# A nanobody against a PCP reductase family protein

Look first at the proline that ends our target's sequence. Its side chain closes back onto its own backbone, leaving a rigid ring where we might expect a floppy tip. It belongs to a bacterial PCP reductase family protein, of which this sequence may be a single domain.

Target: MELVRGTLVQQRDPEPAPADVRAAAPVWTAEASQRLERVPEFVRPMARQAIERYATEQGYREITVRVVDEARARYMP

Starting nanobody: QVQLVETGGGLVQPGGSLRLSCTASGFTSKFPLLTWYRQAPGKQRELVAVIDNASGSTNYTDSVRGRFTISRDNTKNMVYLQMNSLKPEDTAVYYCNVGFSSSWGQGTQVTVSS

In silico complex, binder last:
Amino acid sequence: MELVRGTLVQQRDPEPAPADVRAAAPVWTAEASQRLERVPEFVRPMARQAIERYATEQGYREITVRVVDEARARYMP
Amino acid sequence: QVQLVETGGGLVQPGGSLRLSCTASGFTSKFPLLTWYRQAPGKQRELVAVIDNASGSTNYTDSVRGRFTISRDNTKNMVYLQMNSLKPEDTAVYYCNVGFSSSWGQGTQVTVSS
Repeated sequence: MELVRGTLVQQRDPEPAPADVRAAAPVWTAEASQRLERVPEFVRPMARQAIERYATEQGYREITVRVVDEARARYMP
Repeated sequence: QVQLVETGGGLVQPGGSLRLSCTASGFTSKFPLLTWYRQAPGKQRELVAVIDNASGSTNYTDSVRGRFTISRDNTKNMVYLQMNSLKPEDTAVYYCNVGFSSSWGQGTQVTVSS
């Protein structure tokens, strides 16, 4: 069962598996990945996870620069 | 506006321990990244520790890894920094922050000296 709202649920027909095996992490555009490099390396892995969590909550399948900026406004008041 | 109050600093001998506390309010983000910085005399403020408030994941600079532990209590809007095995090099004013905001508290002085 896909747990994320608005995520494309059309997985290539996997056999039944542990609940989240088929959940697709959002895909980062090259530009969004480059935007993340502006974040200090010390926190970059955590910032990546936070942005991915945000995108999943919003139902975004793709992380563009716009999605990164939306997530930053949410996590960096 | 983000509002930050740091407490818990003091004078301690090398090898000693201190626990810093931070009250953080005035933000609307439900699960911010929470951070501690420090600034030694004549140096730039440096990031020391971070915790992802939602997941509990943490990271530290190498100079404090294994000695400092960041934690939080969301029911009290508190962030903590447990500092063990303190060294003279840890002497600094310590600041907490919510995310990477430009709002700063007054900080709390930690002095490690014989």

Structures and outcomes here are computed rather than measured, with each effect resting on how a structure prediction rates the interface. Residues are numbered sequentially along each chain, without an antibody scheme. Every design is made from the running best and compared with it. We begin with a nanobody that cannot be placed confidently on the target.

## The CDR loops

Our first design carries P32A in CDR1, where the nanobody's proline has no known partner. The modeled complex suggests that this replacement does not change binding. Alanine frees the backbone from the ring, yet the placement stays uncertain, and we keep the starting sequence.

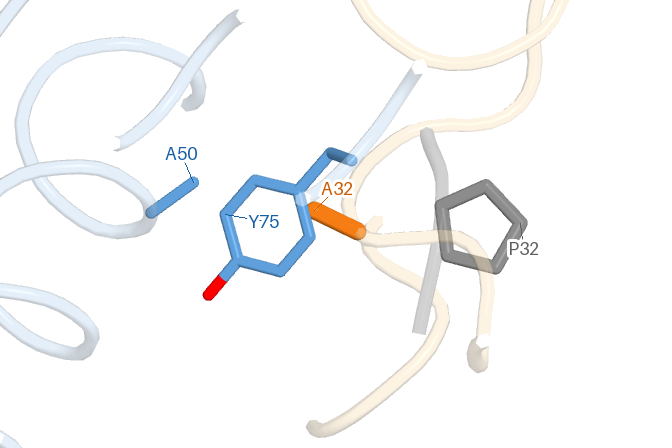
P32A near target Ala50 and Tyr75, with the old side chain gray, the new one orange and the target's residues blue. In every panel, a dashed line is a polar contact in that particular model; only those that persist from model to model count as bonds in the text.

Next, S57D puts a negative charge in CDR2, replacing a serine whose contacts are unresolved. What it does to predicted binding is leave it as is. The aspartate only grazes target Met46, which offers no complementary charge.

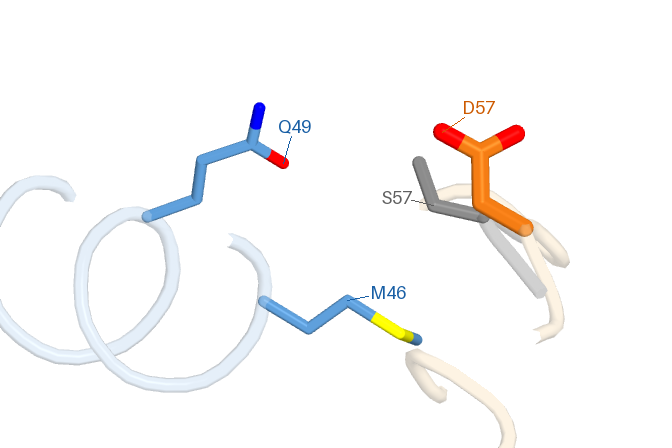
S57D with target Met46 and Gln49.

F31Y+F100I replaces phenylalanines in CDR1 and CDR3, neither reliably positioned against the target. The pair is predicted to be binding-neutral. With a hydroxyl added to one ring and the other exchanged for a branched chain, the complex remains undefined.

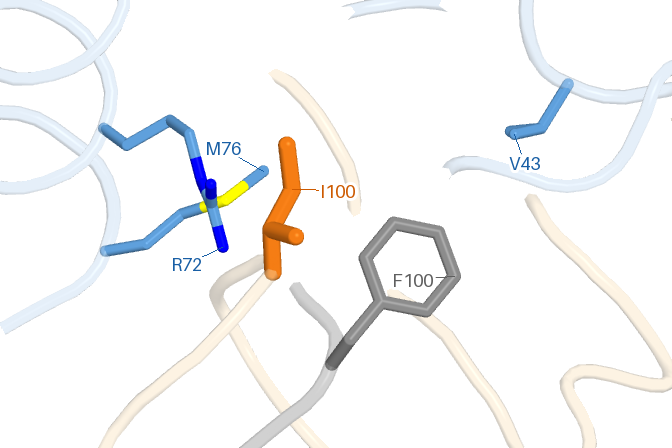
F100I with target Val43, Arg72 and Met76.

Here we examine D52I, at a CDR2 aspartate with no assignable contacts. Predicted binding is diminished by it. Losing the charge or adding a greasy branch could be responsible, but we have no dependable structure to tell us.

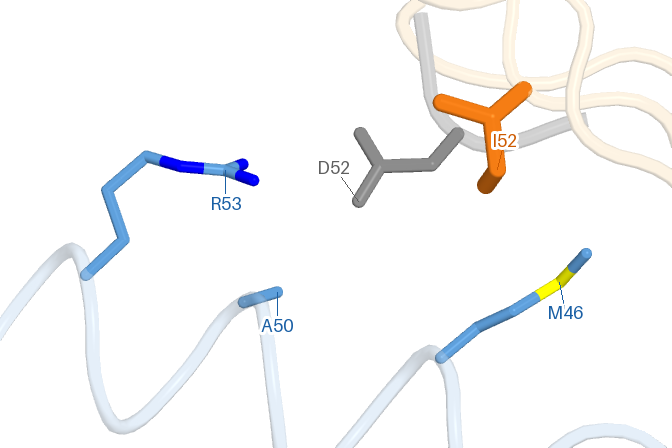
D52I with target Met46, Ala50 and Arg53.

V50L+T58A lengthens one CDR2 side chain and trims another, both with unknown partners. The model suggests that the pair loosens binding relative to the running best. The placement is still unsure, and we cannot divide the blame.

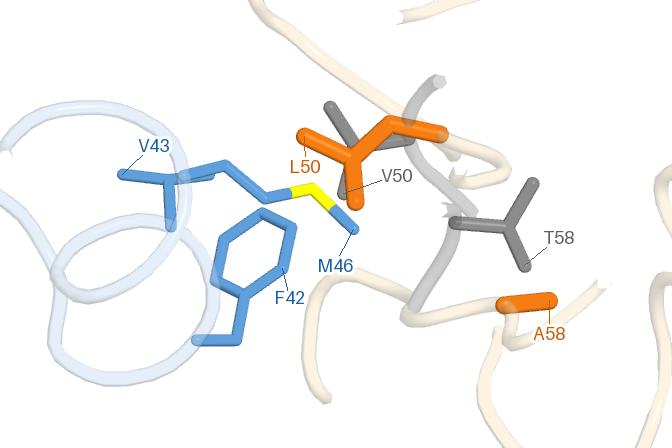
V50L+T58A with target Phe42, Val43 and Met46.

N59Q extends a CDR2 amide by one carbon, again with no trustworthy contacts to start from. Its expected effect is to leave binding where it was. The extra reach does not settle the nanobody onto the target.

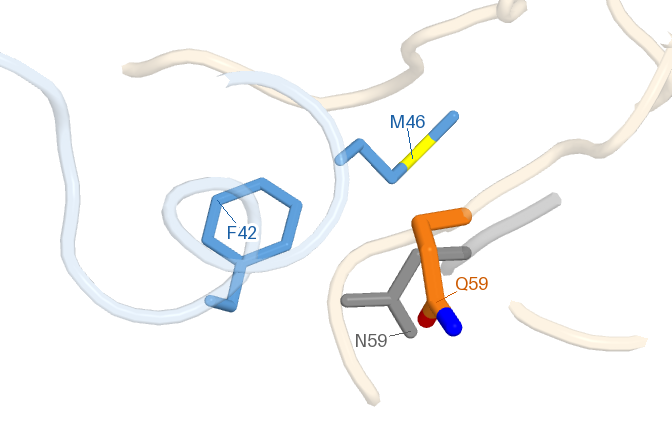
N59Q with target Phe42 and Met46.

Over in CDR3, V98L enlarges a valine whose relation to the target is unclear. The replacement is computed to be binding-neutral. One hydrophobic side chain stands in for another, and no clear arrangement emerges.

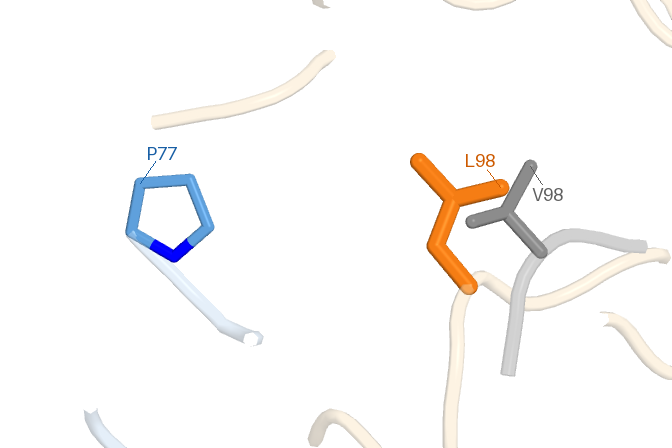
V98L with target Pro77.

Now consider F27Y+D52N, which adds a hydroxyl in CDR1 and neutralizes the CDR2 aspartate, neither with established partners. Modeled binding is diminished by it. There are no reliable contacts to explain this, although both designs that remove the charge at nanobody position 52 fare worse, hinting that it matters.

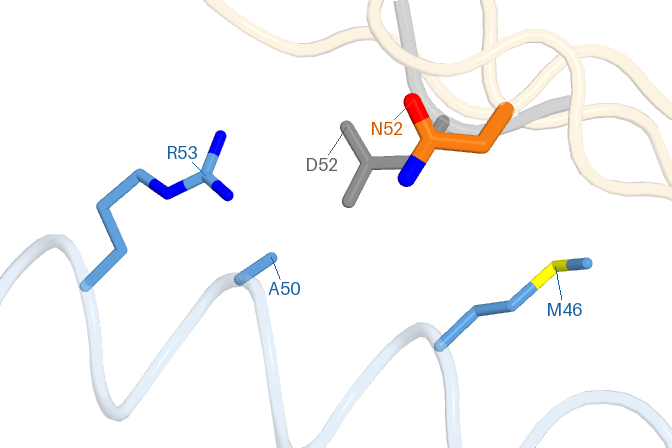
D52N with target Met46, Ala50 and Arg53.

P32A+L34M changes two CDR1 residues whose starting contacts are unknown. The modeled complex suggests no change in binding. The new alanine brushes target Arg74, Tyr75 and Pro77, while the methionine finds no lasting partner, so perhaps neither engages enough to count. The starting nanobody is still the running best.

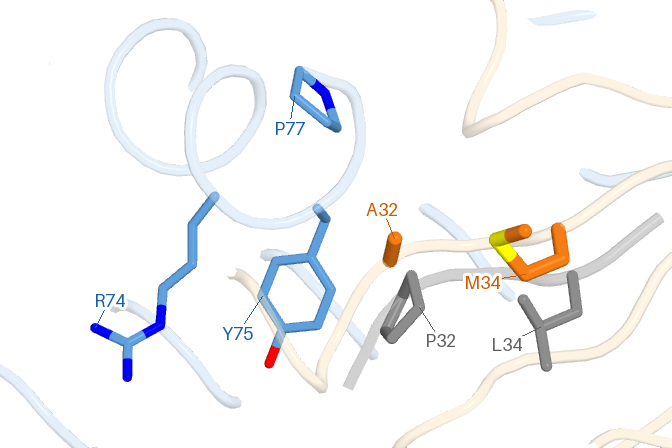
P32A+L34M with target Arg74, Tyr75 and Pro77.

## The target's helices and chain end

S55T+S101G replaces serines in CDR2 and CDR3, neither with defined contacts. What the pair does to predicted binding is strengthen it, and this becomes the running best. Nanobody Thr55 lightly touches target Arg53, and Gly101 skims target Met76. Such faint contacts explain little. Glycine may let CDR3 bend toward the target's chain end, but we cannot separate its effect from the threonine's.

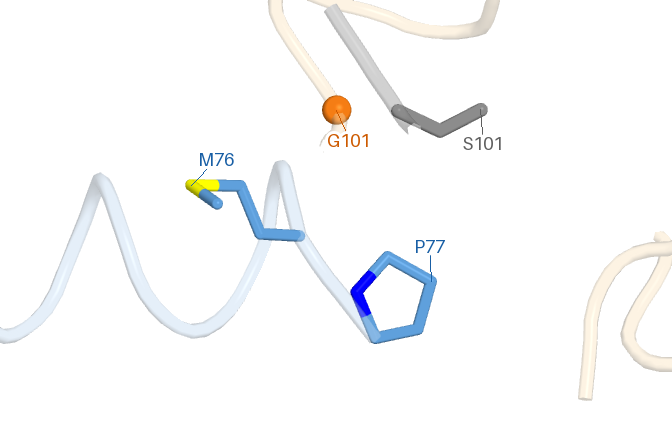
S101G with target Met76 and Pro77.

K30N removes a CDR1 lysine that has no consistent contact with the target. It is binding-neutral in the prediction, so we keep the lysine. The asparagine finds no partner either. Nearby, nanobody Leu33 gains packing against target Ala50, while nanobody Phe31 and Pro32 lose theirs against target Pro77 and Tyr75, respectively. These changes may roughly cancel.

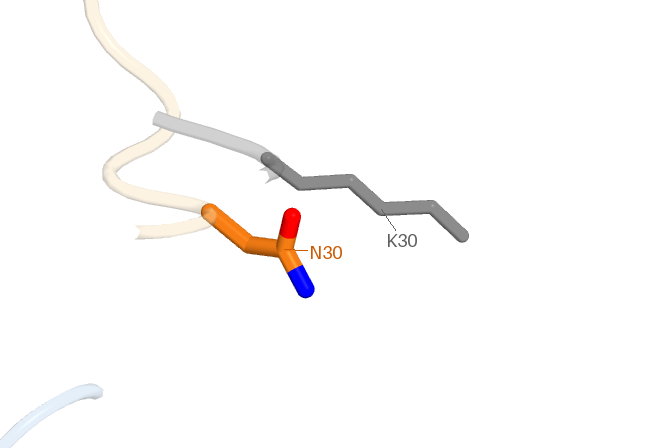
K30N, with the old binder laid onto the new pose and no target residue close enough to draw.

Here we take A54K+F100L. The CDR2 alanine just reaches target Arg53, and the CDR3 phenylalanine rests against target Val39 and Val43. Predicted binding is enhanced by the pair, and we carry both forward.

The lysine grazes target Arg53 and Glu57, the leucine keeps the contact with target Val39, and nanobody Gly101 gains a backbone-to-backbone hydrogen bond with target Pro77. A smaller hydrophobic side chain may let the loop seat its backbone better, though the lysine could also contribute.

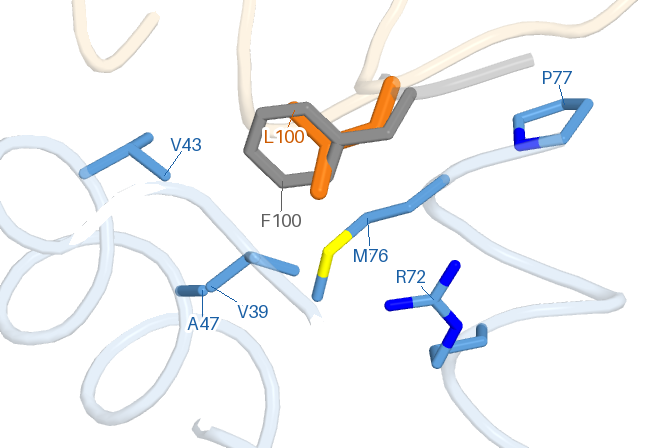
F100L with target Val39, Val43, Ala47, Arg72, Met76 and Pro77.

## CDR2 and the helix it faces

V50W+L100F introduces two aromatic side chains. In the running best, nanobody Val50 nestles against target Phe42, Val43 and Met46, and Leu100 against target Val39. The modeled complex suggests that the pair loosens binding.

The nanobody shifts. Its tryptophan lies against target Met46, Gln49, Ala50 and Arg53, hydrogen bonding to Gln49, and its phenylalanine meets target Met46, Ala47, Ile51, Arg72 and Tyr75. Nanobody Tyr37 and Arg45 pick up target Phe42, nanobody Leu47 trades target Pro40 and Phe42 for Met46, and nanobody Pro32 leaves target Ala50. The added bulk probably forces a poorer fit, despite all those new contacts.

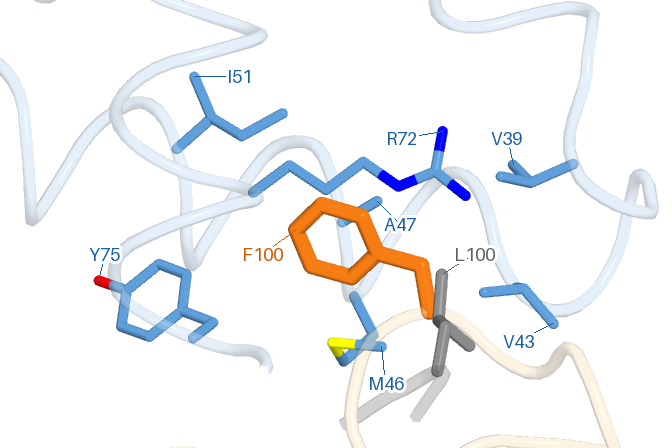
L100F with target Val39, Val43, Met46, Ala47, Ile51, Arg72 and Tyr75.

D52E+K54A alters the nanobody's aspartate, now salt-bridged to target Arg53, and its lysine, which skims target Arg53 and Glu57. What this does to predicted binding is weaken it sharply. The glutamate keeps the salt bridge, the alanine has no stable contact, and nanobody Leu47 loses target Pro40. Keeping the charge pair is evidently not enough. The longer acid may displace CDR2, the lysine may be missed, or both.

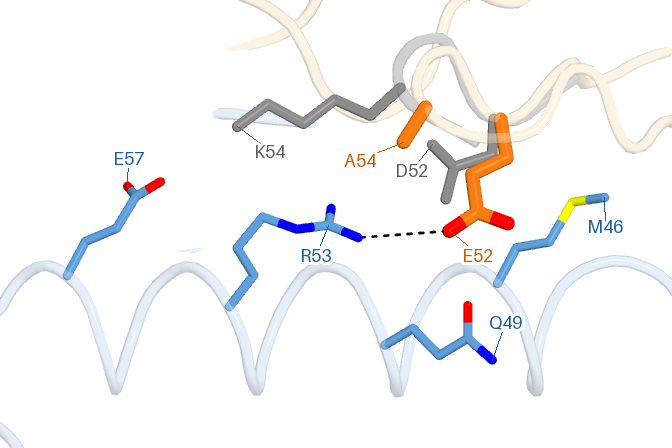
D52E+K54A with target Met46, Gln49, Arg53 and Glu57.

V50I+S102P changes the valine lying against target Phe42, Val43 and Met46, along with a CDR3 serine whose backbone hydrogen bonds to that of target Pro77. The pair is a predicted loss for binding. Isoleucine retains target Val43 and Met46 but drops Phe42. The new proline leans on target Met76, and the backbone bonds from nanobody positions 101 and 102 both disappear. Proline has no backbone NH to donate, a plausible cause, though isoleucine may share the blame.

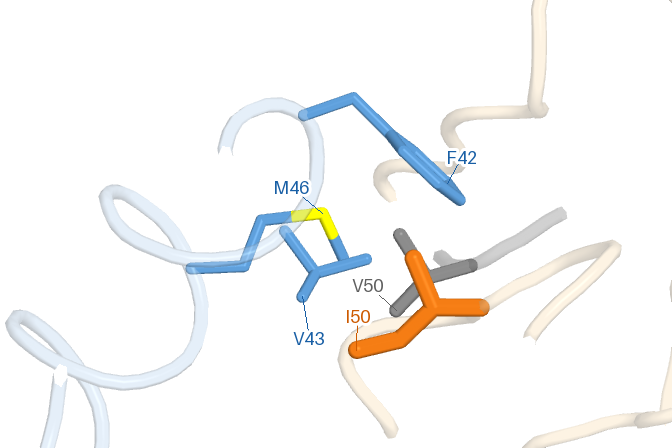
V50I with target Phe42, Val43 and Met46.

## Loop backbones beside the target's tail

Let us examine G99P, at a CDR3 glycine in glancing contact with target Met76. Predicted binding is greatly diminished by it, and the nanobody can no longer be placed reliably. Glycine permits backbone angles that proline forbids, so the loop probably cannot reach the shape it needs.

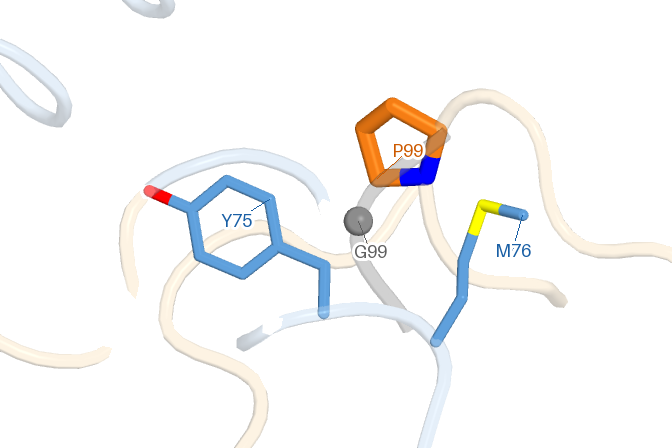
G99P with target Tyr75 and Met76.

L100F+G101V enlarges the leucine that touches target Val39 and the glycine that bonds to the backbone of target Pro77. The model suggests that the pair loosens binding severely. No dependable arrangement remains for us to inspect. A branched valine may crowd or stiffen the turn, and both designs that restore phenylalanine here fare worse, but neither replacement is tested alone.

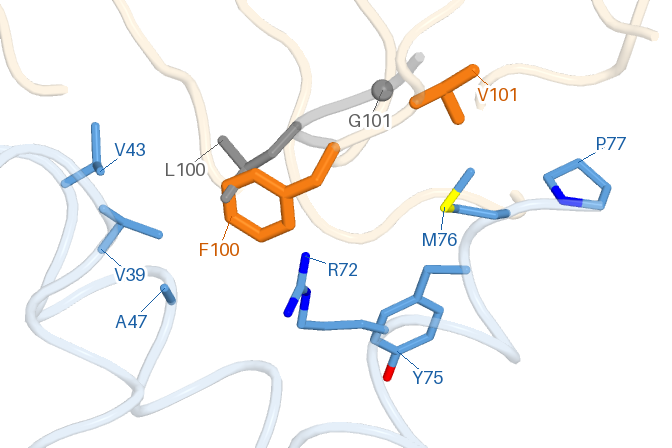
L100F+G101V with target Val39, Val43, Ala47, Arg72, Tyr75, Met76 and Pro77.

We return to P32A, with the CDR1 proline now resting against target Ala50 and Tyr75. What it does to predicted binding is strengthen it, and we keep it. The alanine still lies against target Tyr75 and adds a backbone-to-backbone hydrogen bond with it, although nanobody Leu33 loses target Met46 and nanobody Leu47 loses target Pro40.

Removing the ring frees a backbone NH, which may supply that bond. Remember that this same replacement is neutral in the starting nanobody. It probably pays off only once the surrounding interface holds CDR1 in place.

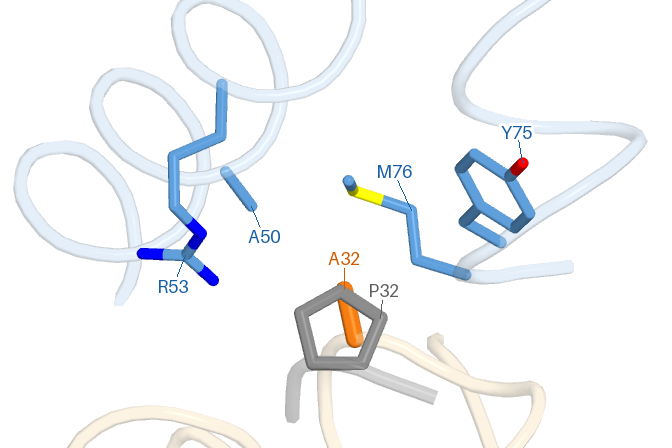
P32A with target Ala50, Arg53, Tyr75 and Met76.

## The interface as a whole

Our overall best design carries P32A+A54K+S55T+F100L+S101G. It is predicted to bind far better than the start, with moderate confidence in the modeled interface.

Final nanobody: QVQLVETGGGLVQPGGSLRLSCTASGFTSKFALLTWYRQAPGKQRELVAVIDNKTGSTNYTDSVRGRFTISRDNTKNMVYLQMNSLKPEDTAVYYCNVGLGSSWGQGTQVTVSS

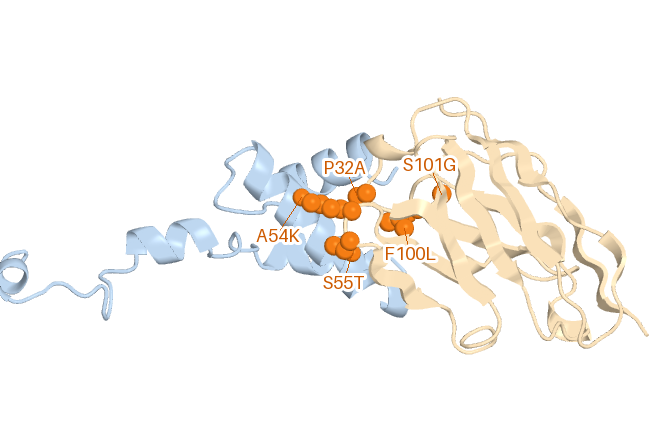
The whole final complex, with the target pale blue, the binder pale orange and the side chains that differ from the start as orange spheres.

So what does this target want? At its tail, the predictions favor loops that can offer their backbone. Nanobody Ala32 hydrogen bonds to target Tyr75, and nanobody Leu100 and Gly101 to target Pro77, the proline we began with. That suggests alanine at nanobody position 32, glycines at 99 and 101, and a medium hydrophobic side chain at 100, which now lies against target Arg72 and Met76. Around them, nanobody Phe31 covers target Tyr75 and Pro77, Leu33 meets target Ala47 and Met76, and Ser102 rests on target Pro77.

Along the helix, the predictions favor modest hydrophobic side chains, with nanobody Leu47 and Val50 covering the patch of target Phe42, Val43 and Met46. Nanobody Asn59 and Thr61 also touch target Phe42, the asparagine bonding to its backbone. Opposite target Arg53, the preferred partner appears to be the short acid, nanobody Asp52. Nanobody Lys54 lies against that arginine despite their like charges, and its own contribution remains unproven.

The predictions argue against proline at nanobody position 99 and against removing the acid at 52. More tentatively, because these replacements come in pairs, they disfavor a longer acid at 52, proline at 102, and extra bulk at 50, 100 or 101.